# Minibinder mutations against a Victivallis LacI/PurR regulator

The target is a DNA-binding LacI/PurR family transcriptional regulator from Victivallis.

Target sequence: MENSRQPRRRTKAARVQQEIIERINSGIYLGKLPGVNQLAQEFAVNPLTISKVLRNLSELGLVYQRERIGTFVGRKRRIGFLIFKSDRDRQGNPDHLISYYKIIRGCARVMEPEHLTLHSLVAASNEAEAIEQLKREVDALVFSTAGSVSEEELAITAGVPRVRVLGDYRQRSGYPQITYDNDAIGPLAAEYLVRCGCRRFITFGPLPENLNESRYRSFAARVAEFGHRVTELPLDPYFLPFSEYMEQGRRQLAPALESREPTGIFVPNDLACTPLYQIIYQLGRNPAEFTIVGCDNNDFHLHGLYPRPVAIDIRMEDIGRDAAHVLLEIINGRRPADDCDKIIKTPELVIPSSFVRSAAGYELQGGAAEAERRVRLSPP

Starting binder: MSPKPSITEFRRNDDGNAQVIVYPVNSSREPLGKATISGDDYTIEPKDPKDPEIRSPLRFLLRIARRL

The two are predicted to dock like this:
Amino acid sequence: MENSRQPRRRTKAARVQQEIIERINSGIYLGKLPGVNQLAQEFAVNPLTISKVLRNLSELGLVYQRERIGTFVGRKRRIGFLIFKSDRDRQGNPDHLISYYKIIRGCARVMEPEHLTLHSLVAASNEAEAIEQLKREVDALVFSTAGSVSEEELAITAGVPRVRVLGDYRQRSGYPQITYDNDAIGPLAAEYLVRCGCRRFITFGPLPENLNESRYRSFAARVAEFGHRVTELPLDPYFLPFSEYMEQGRRQLAPALESREPTGIFVPNDLACTPLYQIIYQLGRNPAEFTIVGCDNNDFHLHGLYPRPVAIDIRMEDIGRDAAHVLLEIINGRRPADDCDKIIKTPELVIPSSFVRSAAGYELQGGAAEAERRVRLSPP
Amino acid sequence: MSPKPSITEFRRNDDGNAQVIVYPVNSSREPLGKATISGDDYTIEPKDPKDPEIRSPLRFLLRIARRL
């Protein structure tokens, strides 16, 4: 006797739906779900049952579908990029978005095009109206500071899921951080320049403050271990009109470049590579006469320089990918918002395709099919 | 005097086109300008932004958006 008052068994659709929800909540499904046919096989149901379940989940806001691509976890996400101004930035500054585009790109590639609503703001910590407006527009923040995170910066970024990118990893934090090993940069540059046969060493670039302090210090220390000395020529582009910056840079570099000994130049931030090349030309010299190593590997700074300098890549695109993954885990409740975990990327030496600079001149790298090479400090 | 802060939105529409939209920091939320990229082509609204505080940022942001 069929009794209509007995509890009905869950339909196959309801059971599959609940299991998919549990997999989303546990993080088994993060981003793209398996295709309809694969899910049908896994759950031993008709593909039409899977399509119905996915449509129901979409109406509940738990997945979204992209025509001909697949089904993805969640709804559209909005990520804010908050770049805090330094004191130098407050007095006159370049646009910092050039410095961060690879982080933005890495984040965007995790989020897929339909999820791509990215908001960026460059602000001082006391520009509360702007920062609060950004926070209302986004589900989570990626933030970066010029130095150690201040109490004000920590307070104004509270109340939303957040992750710090870049910066010194040794500062205590109440937030996740994705950064790189800044202390490895100087030694990597020094070892490369020595291997190229350099006997004179110059550091040219912004003032040795914040992360640059370690780059200047660790480079000089490693060069000294090889029995050489470094001429340090810090010059801050942010406080001088460009013509004065170039004139002062020329006055400093002219005597430093007079030697005909093989000379290596470390540029701790590759934004100074363009003015370095211009100064070398103004002195009647060619950048190819020197072995030049920049840092960050930012195409906006290095594109068009001939020969393109070797650069240490701090892996900003990978940092952006990891930042997106961390924020999605926090948004979805799989990671505590106050997690203090840190991901520290090992920088890579990037040698441009076709040529390797040595102290004696240009040297072709491998055959015609050789691509650029990446080298890390190893082993750990 | 520092430039006024603005919020830049980078998004991709359902049709696959990329957009860059610049908003003022104020309650109006009316865009200062936007650019839309479709393949190799782009459009800018307003069509002829004469204000350098809007034209220059939009041109610059297009370079970033093409790399996203």
């Amino acid at each position: 006797m069929e009794n209509s008052r007995q509890p009905r068994r869950r339909t196959k659709a309801a059971r599959v739906q609940q299991e998919i929800i549990e997999r989303i909540n546990s993080g088994i499904y993060l981003g793209k779900l398996p295709g309809v046919n694969q899910l049908a096989q896994e759950f031993a149901v008709n593909p039409l049952t899977i399509s119905k379940v996915l449509r129901n989940l979409s109406e509940l806001g738990l997945v979204y579908q992209r025509e001909r691509i697949g089904t993805f976890v969640g709804r559209k996400r909005r990520i804010g990029f908050l770049i805090f101004k330094s004191d130098r930035d407050r007095q006159g500054n370049p646009d910092h978005l050039i410095s961060y585009y690879k982080i933005i790109r890495g984040c965007a590639r995790v989020m897929e095009p339909e999820h791509l609503t990215l908001h960026s703001l460059v602000a001082a910590s006391n520009e509360a109206e702007a920062i609060e407006q950004l926070k209302r527009e986004v589900d989570a923040l990626v933030f970066s500071t010029a130095g150690s995170v201040s109490e004000e910066e920590l307070a104004i970024t509270a109340g939303v899921p957040r992750v710090r990118v870049l910066g010194d990893y040794r500062q205590r934090s109440g937030y996740p951080q994705i950064t790189y090993d800044n202390d490895a940069i100087g030694p990597l540059a020094a070892e490369y320049l020595v291997r190229c046969g350099c006997r004179r060493f110059i550091t040219f670039g912004p003032l040795p403050e914040n992360l640059n302090e370690s780059r200047y210090r660790s480079f000089a220390a490693r060069v000294a271990e090889f029995g050489h000395r470094v001429t340090e020529l810090p010059l801050d582009p942010y406080f001088l009109p460009f013509s004065e910056y170039m004139e002062q840079g020329r006055r400093q570099l002219a005597p430093a470049l007079e030697s005909r000994e093989p000379t290596g130049i470390f540029v701790p931030n590759d934004l100074a590579c363009t003015p370095l090349y211009q100064i070398i030309y103004q002195l009647g010299r060619n950048p190819a006469e020197f072995t030049i190593v920049g840092c960050d590997n930012n195409d906006f700074h290095l594109h068009g320089l001939y020969p393109r300098p070797v650069a240490i890549d701090i892996r900003m695109e990978d940092i952006g990918r990891d930042a997106a993954h961390v924020l999605l885990e926090i948004i979805n409740g799989r990671r505590p918002a106050d997690d203090c975990d840190k991901i520290i990327k090992t920088p890579e030496l990037v040698i441009p395709s076709s040529f390797v600079r040595s102290a004696a001149g240009y040297e072709l790298q491998g055959g015609a099919a050789e691509a650029e090479r990446r080298v890390r400090l190893s082993p750990p | 005097m520092s430039p006024k802060p603005s919020i830049t939105e980078f998004r991709r529409n359902d049709d696959g086109n990329a957009q860059v939209i610049v908003y003022p920091v104020n309650s109006s939320r009316e865009p200062l300008g936007k650019a839309t990229i479709s393949g190799d082509d782009y459009t800018i609204e307003p069509k002829d932004p004469k204000d350098p505080e809007i034209r220059s940022p939009l041109r610059f942001l297009l370079r970033i958006a093409r790399r996203l």

However plausible they look, all structures and binding effects here are computed, not measured.

## Trial 1: Glu9Tyr

Problem. The parent, meaning the best binder so far, is initially the starting sequence. Its first strand carries Glu9, which rests against target Thr117 and His119. Would Glu9Tyr strengthen predicted binding?

Solution. No, it would weaken instead, and the parent stays. The variant cannot be placed reliably on the target. Glutamate's charge or shape may suit this spot better than an aromatic ring.

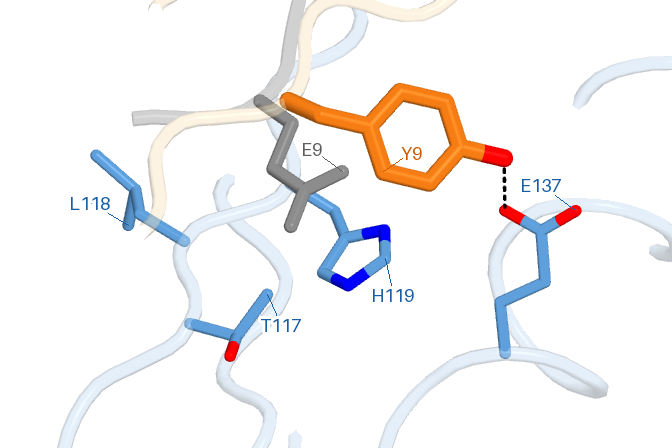
Glu9Tyr near target Thr117 and His119, with the old side chain gray, the new one orange and target residues blue. Here and below, any dashes link polar atoms that lie close in one sampled model; the text counts only contacts that most of the models share.

## Trial 2: Arg12Trp

Problem. Further along that strand, Arg12 touches target Pro113. Does Arg12Trp leave predicted binding intact?

Solution. Yes, essentially untouched, so the parent stays. Tryptophan meets target Ala108, Glu112 and Leu118, with a backbone hydrogen bond to His115. Binder Arg67, however, loses target Tyr101 and Phe300, perhaps cancelling the benefit.

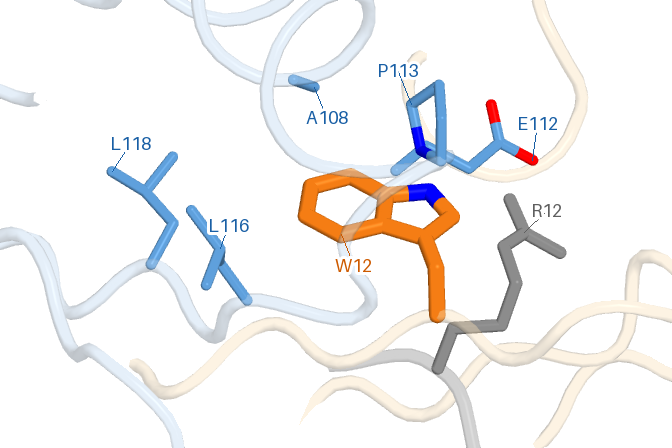
Arg12Trp near target Ala108, Glu112, Pro113 and Leu118.

## Trial 3: Pro5Arg and Arg63Leu

Problem. Loop residue Pro5 touches target Ala130, and helix residue Arg63 touches target Phe300. Is Pro5Arg with Arg63Leu a predicted gain or loss?

Solution. Seemingly neither, and neither mutation is kept. Leu63 retains the Phe300 contact. Arg5 forms a salt bridge with target Glu127 but approaches target Arg90, so attraction and repulsion may balance.

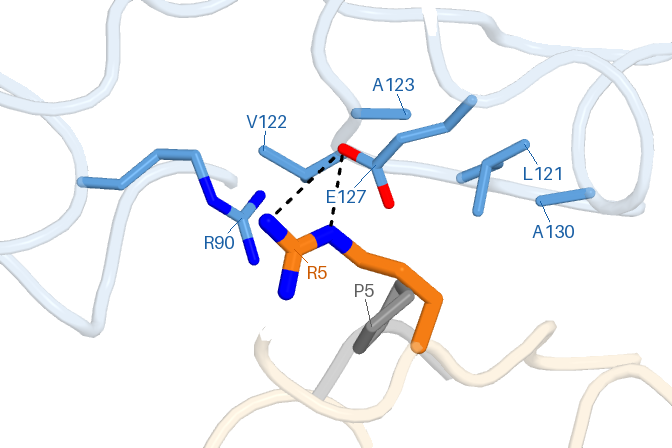
Pro5Arg near target Arg90, Glu127 and Ala130.

## Trial 4: Glu9Asp and Asp14Glu

Problem. Glu9 lies against target Thr117 and His119, while loop residue Asp14 forms a salt bridge with target Lys76. Would Glu9Asp with Asp14Glu strengthen predicted binding?

Solution. No, it would weaken, and the parent stays. No dependable binding geometry emerges. Both charges are preserved, which suggests that side-chain length matters at one or both positions.

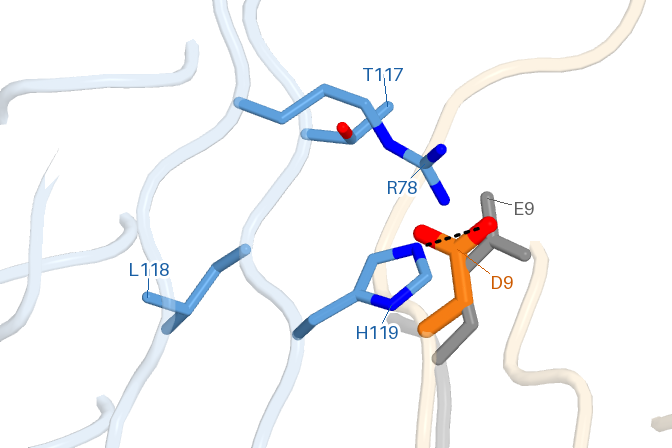
Glu9Asp near target Arg78, Thr117 and His119.

## Trial 5: Arg11Pro and Phe60His

Problem. Strand residue Arg11 contacts target Thr117, and helix residue Phe60 contacts target Asp95 and Ile98. Does Arg11Pro with Phe60His leave predicted binding intact?

Solution. Yes, about the same, and the parent stays. His60 keeps Ile98, while Pro11 makes no lasting contact. Binder Phe10 loses its backbone hydrogen bond to target Leu118, possibly offset by binder Ile64 reaching target Phe300.

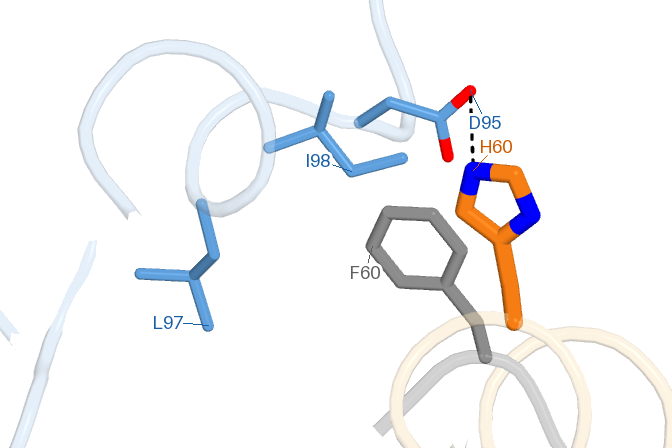
Phe60His near target Asp95, Leu97 and Ile98.

## Trial 6: Ile7Thr and Glu9Asn

Problem. Strand residue Ile7 nestles against target Gln133 and Leu134, and Glu9 against target Thr117 and His119. Is Ile7Thr with Glu9Asn a predicted gain or loss?

Solution. Seemingly a loss, so both are dropped. The variant's placement is uncertain. Less hydrophobic surface at position 7, the shorter neutral residue at 9, or both could be responsible.

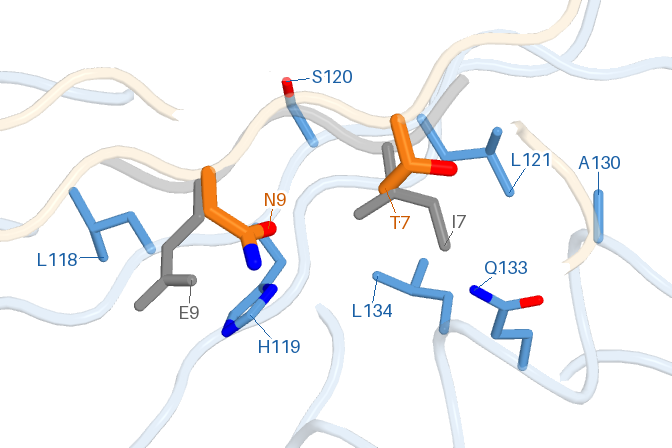
Ile7Thr and Glu9Asn laid onto the parent's pose, near target His119, Leu121, Gln133 and Leu134.

## Trial 7: Pro57Tyr

Problem. Pro57, in the binder's helix, has no persistent target contact. Would Pro57Tyr strengthen predicted binding?

Solution. Yes, greatly, and this variant becomes the parent. Tyr57 only grazes target Leu97, and binder Ile64 gains target Phe300. These contacts hardly explain so large an effect. Replacing proline may let the helix settle better against the target.

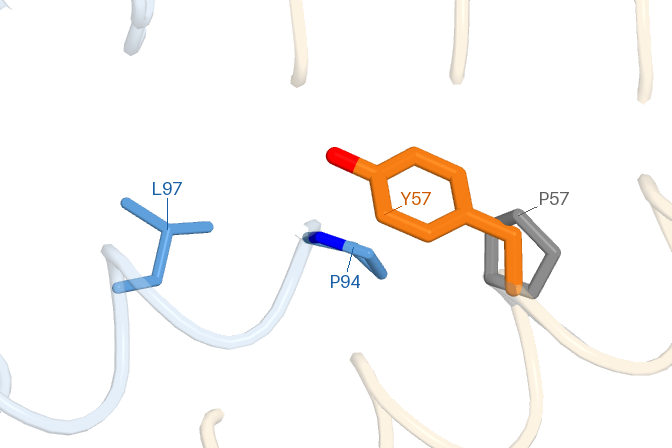
Pro57Tyr near target Pro94 and Leu97.

## Trial 8: Glu9Asn and Arg29Asn

Problem. Glu9 now touches target His119. Loop residue Arg29 forms a salt bridge with target Glu137, though near the like-charged target Arg78. Does Glu9Asn with Arg29Asn leave predicted binding intact?

Solution. No, it impairs binding severely, and the parent stays. No convincing complex is found. Losing the salt bridge may contribute, but every variant replacing Glu9 has fared worse, which casts suspicion on that position.

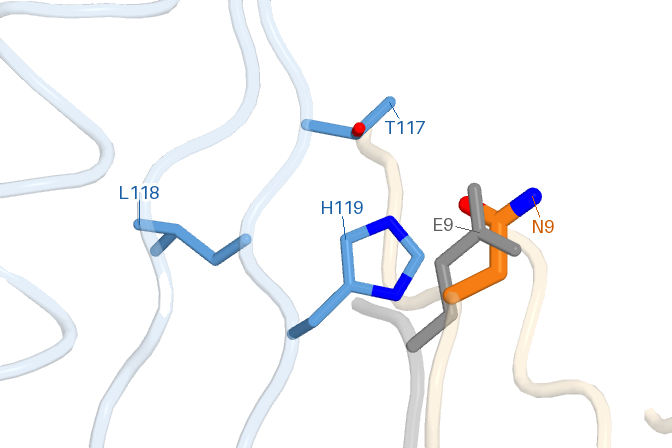
Glu9Asn laid onto the parent's pose, near target Thr117, Leu118 and His119.

## Trial 9: Ser6Thr and Arg11Gly

Problem. Loop residue Ser6 brushes target Ser120 and Leu121, and Arg11 brushes target Thr117. Is Ser6Thr with Arg11Gly a predicted gain or loss?

Solution. Seemingly a gain, and both are carried forward. Thr6 makes the same light contacts and Gly11 has no steady partner, but binder Ile7 gains target Leu121 and binder Phe10 gains target Ile104. The strand may seat better, though neither mutation can be credited alone.

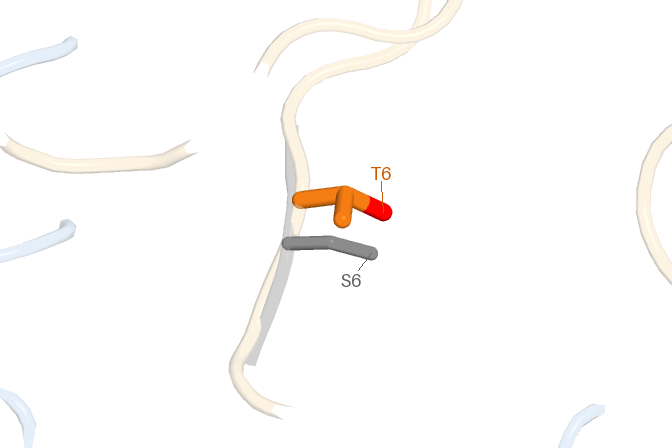
Ser6Thr, with no target residue close enough to draw.

## Trial 10: Asn13Arg

Problem. Strand residue Asn13 makes no sustained target contact. Would Asn13Arg strengthen predicted binding?

Solution. No, it would stay about the same, and the parent is retained. Arginine finds no partner either, so its charge probably has little to act on.

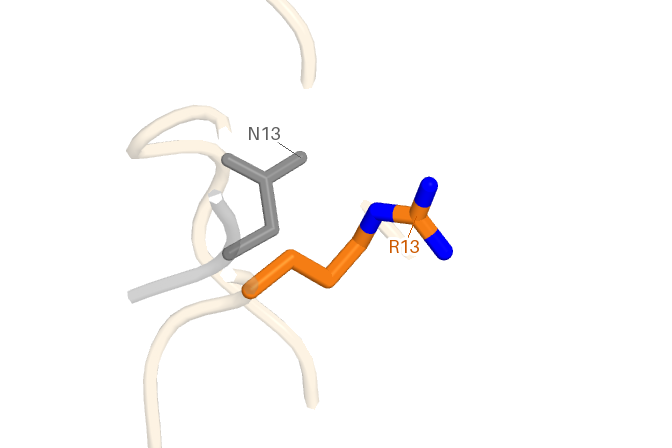
Asn13Arg, with no target residue within drawing range.

## Trial 11: Thr8Ser

Problem. Strand residue Thr8 shares a backbone hydrogen bond with target Ser120. Does Thr8Ser leave predicted binding intact?

Solution. No, it impairs binding, and Thr8 stays. The hydrogen bond survives, but binder Phe10 loses target Ile104, and binder Arg12 trades its salt bridge with target Glu112 for contact with Pro113. Threonine's β-branch favors extended backbones and may help position the strand.

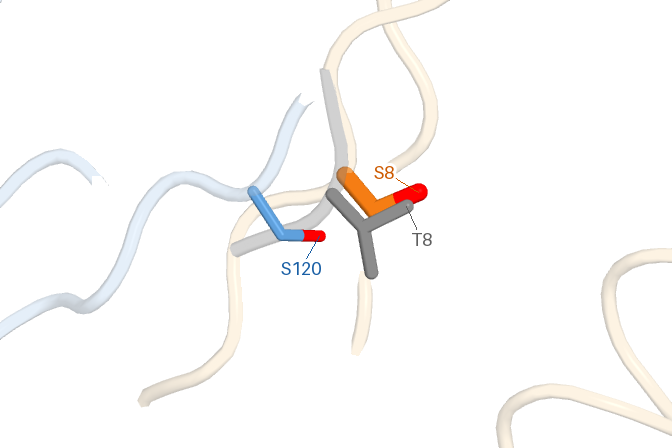
Thr8Ser beside target Ser120.

## Trial 12: Ile7Asp and Leu68Trp

Problem. Ile7 sits among target His119, Leu121, Gln133 and Leu134. The terminal Leu68 touches target Ile104 and Arg105, with a backbone hydrogen bond to Arg109. Is Ile7Asp with Leu68Trp a predicted gain or loss?

Solution. Seemingly a large loss, and both are discarded. The binder has no reliable placement. A charge among leucines is probably costly, and tryptophan may crowd its site, but the effects cannot be separated.

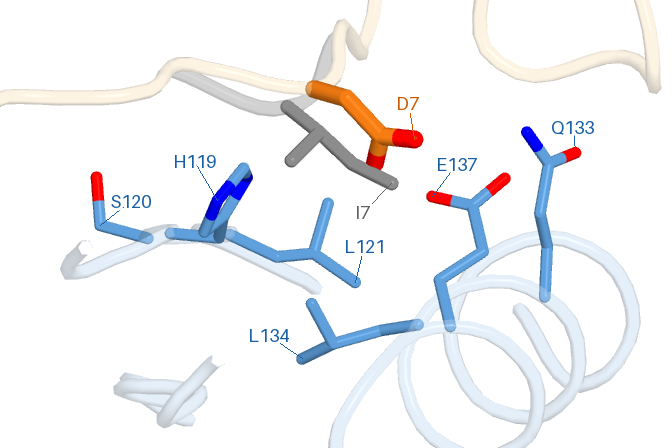
Ile7Asp laid onto the parent's pose, near target His119, Leu121, Gln133 and Leu134.

## Trial 13: Phe10Trp

Problem. Strand residue Phe10 touches target Ile104 and pairs its backbone with target Leu118. Would Phe10Trp strengthen predicted binding?

Solution. Yes, it would, and Trp10 joins the parent. It keeps both interactions, leans on Leu118 and hydrogen-bonds to target Ser120. Indole offers a larger hydrophobic face and an NH donor, apparently outweighing binder Ile64's loss of target Ile98 and Tyr101.

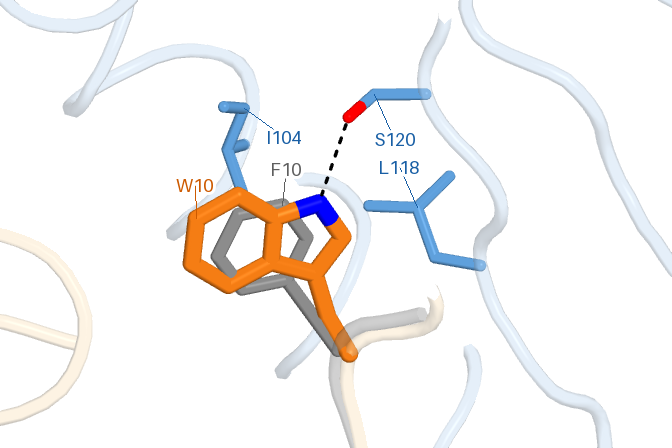
Phe10Trp near target Ile104, Leu118 and Ser120.

## Trial 14: Pro3Val and Asp15Arg

Problem. Of these two loop residues, Pro3 touches target Gly92 and Asp15 has no regular partner. Does Pro3Val with Asp15Arg leave predicted binding intact?

Solution. Yes, essentially unchanged, and the parent stays. Neither new residue holds a target contact, suggesting that the touch on Gly92 matters little.

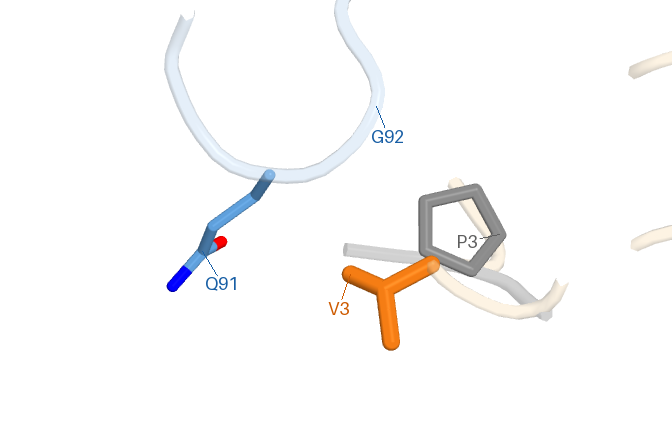
Pro3Val near target Gln91 and Gly92.

## Trial 15: Pro3Trp and Trp10Gly

Problem. Pro3 contacts target Gly92, while Trp10 engages target Ile104, Leu118 and Ser120. Is Pro3Trp with Trp10Gly a predicted gain or loss?

Solution. Seemingly a heavy loss, so the parent stays. Trp3 merely skims Gly92, and Gly10 keeps only the backbone bond to Leu118. Since position 3 tolerated valine, the missing indole at 10 is the likelier cause.

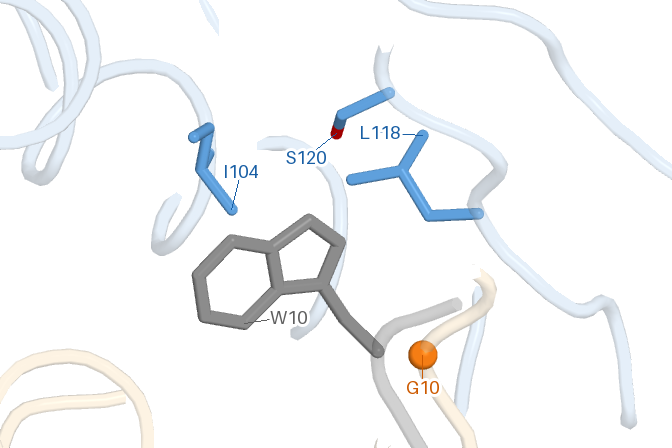
Trp10Gly near target Ile104, Leu118 and Ser120.

## Trial 16: Thr8Ile and Phe60Glu

Problem. Thr8 pairs its backbone with target Ser120, and Phe60 lies against target Pro94, Leu97 and Ile98. Would Thr8Ile with Phe60Glu strengthen predicted binding?

Solution. No, it would stay about level, and neither is kept. Ile8, β-branched like threonine, preserves the backbone bond. Glu60 makes no stable contact, but binder Ile64 regains target Ile98, perhaps compensating.

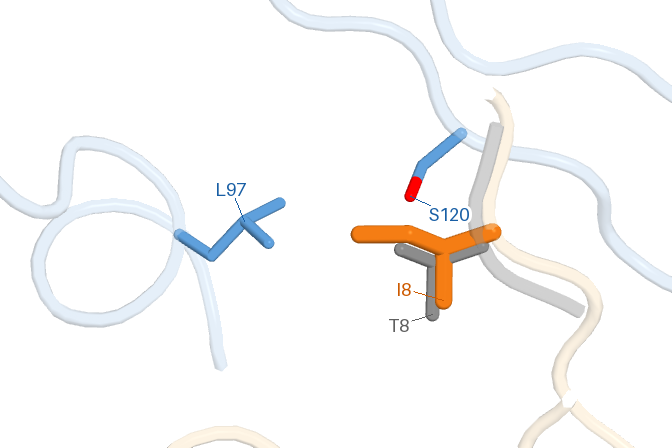
Thr8Ile near target Leu97 and Ser120.

## What this target wants

The best design carries Ser6Thr, Phe10Trp, Arg11Gly and Pro57Tyr. It is predicted to bind far better than the start, with a confidently modelled interface.

Final binder: MSPKPTITEWGRNDDGNAQVIVYPVNSSREPLGKATISGDDYTIEPKDPKDPEIRSYLRFLLRIARRL

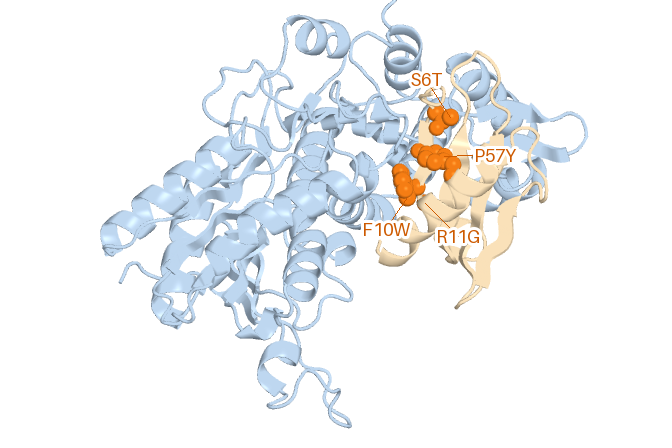
The final complex, with the target pale blue, the binder pale orange and side chains that differ from the start as orange spheres.

The predictions favor a binder strand paired through positions 8 and 10 with target Ser120 and Leu118. Along it, they favor hydrophobic isoleucine at 7, a β-branched residue at 8 and glutamate at 9. Position 10 does best with tryptophan, which covers target Ile104 and Leu118 and hydrogen-bonds to Ser120.

In the helix, they strongly favor tyrosine over proline at 57. Binder Ile64, Arg67 and Leu68 cover the target surface around Leu97, Tyr101, Ile104 and Phe300, and Arg67 forms a salt bridge with target Asp299, though none of the three is tested alone. Binder positions 3, 13, 15 and 60 appear more forgiving.

The predictions disfavor replacing Glu9, shrinking Thr8 to serine and, judging from paired mutations, making position 7 polar or removing the ring at 10.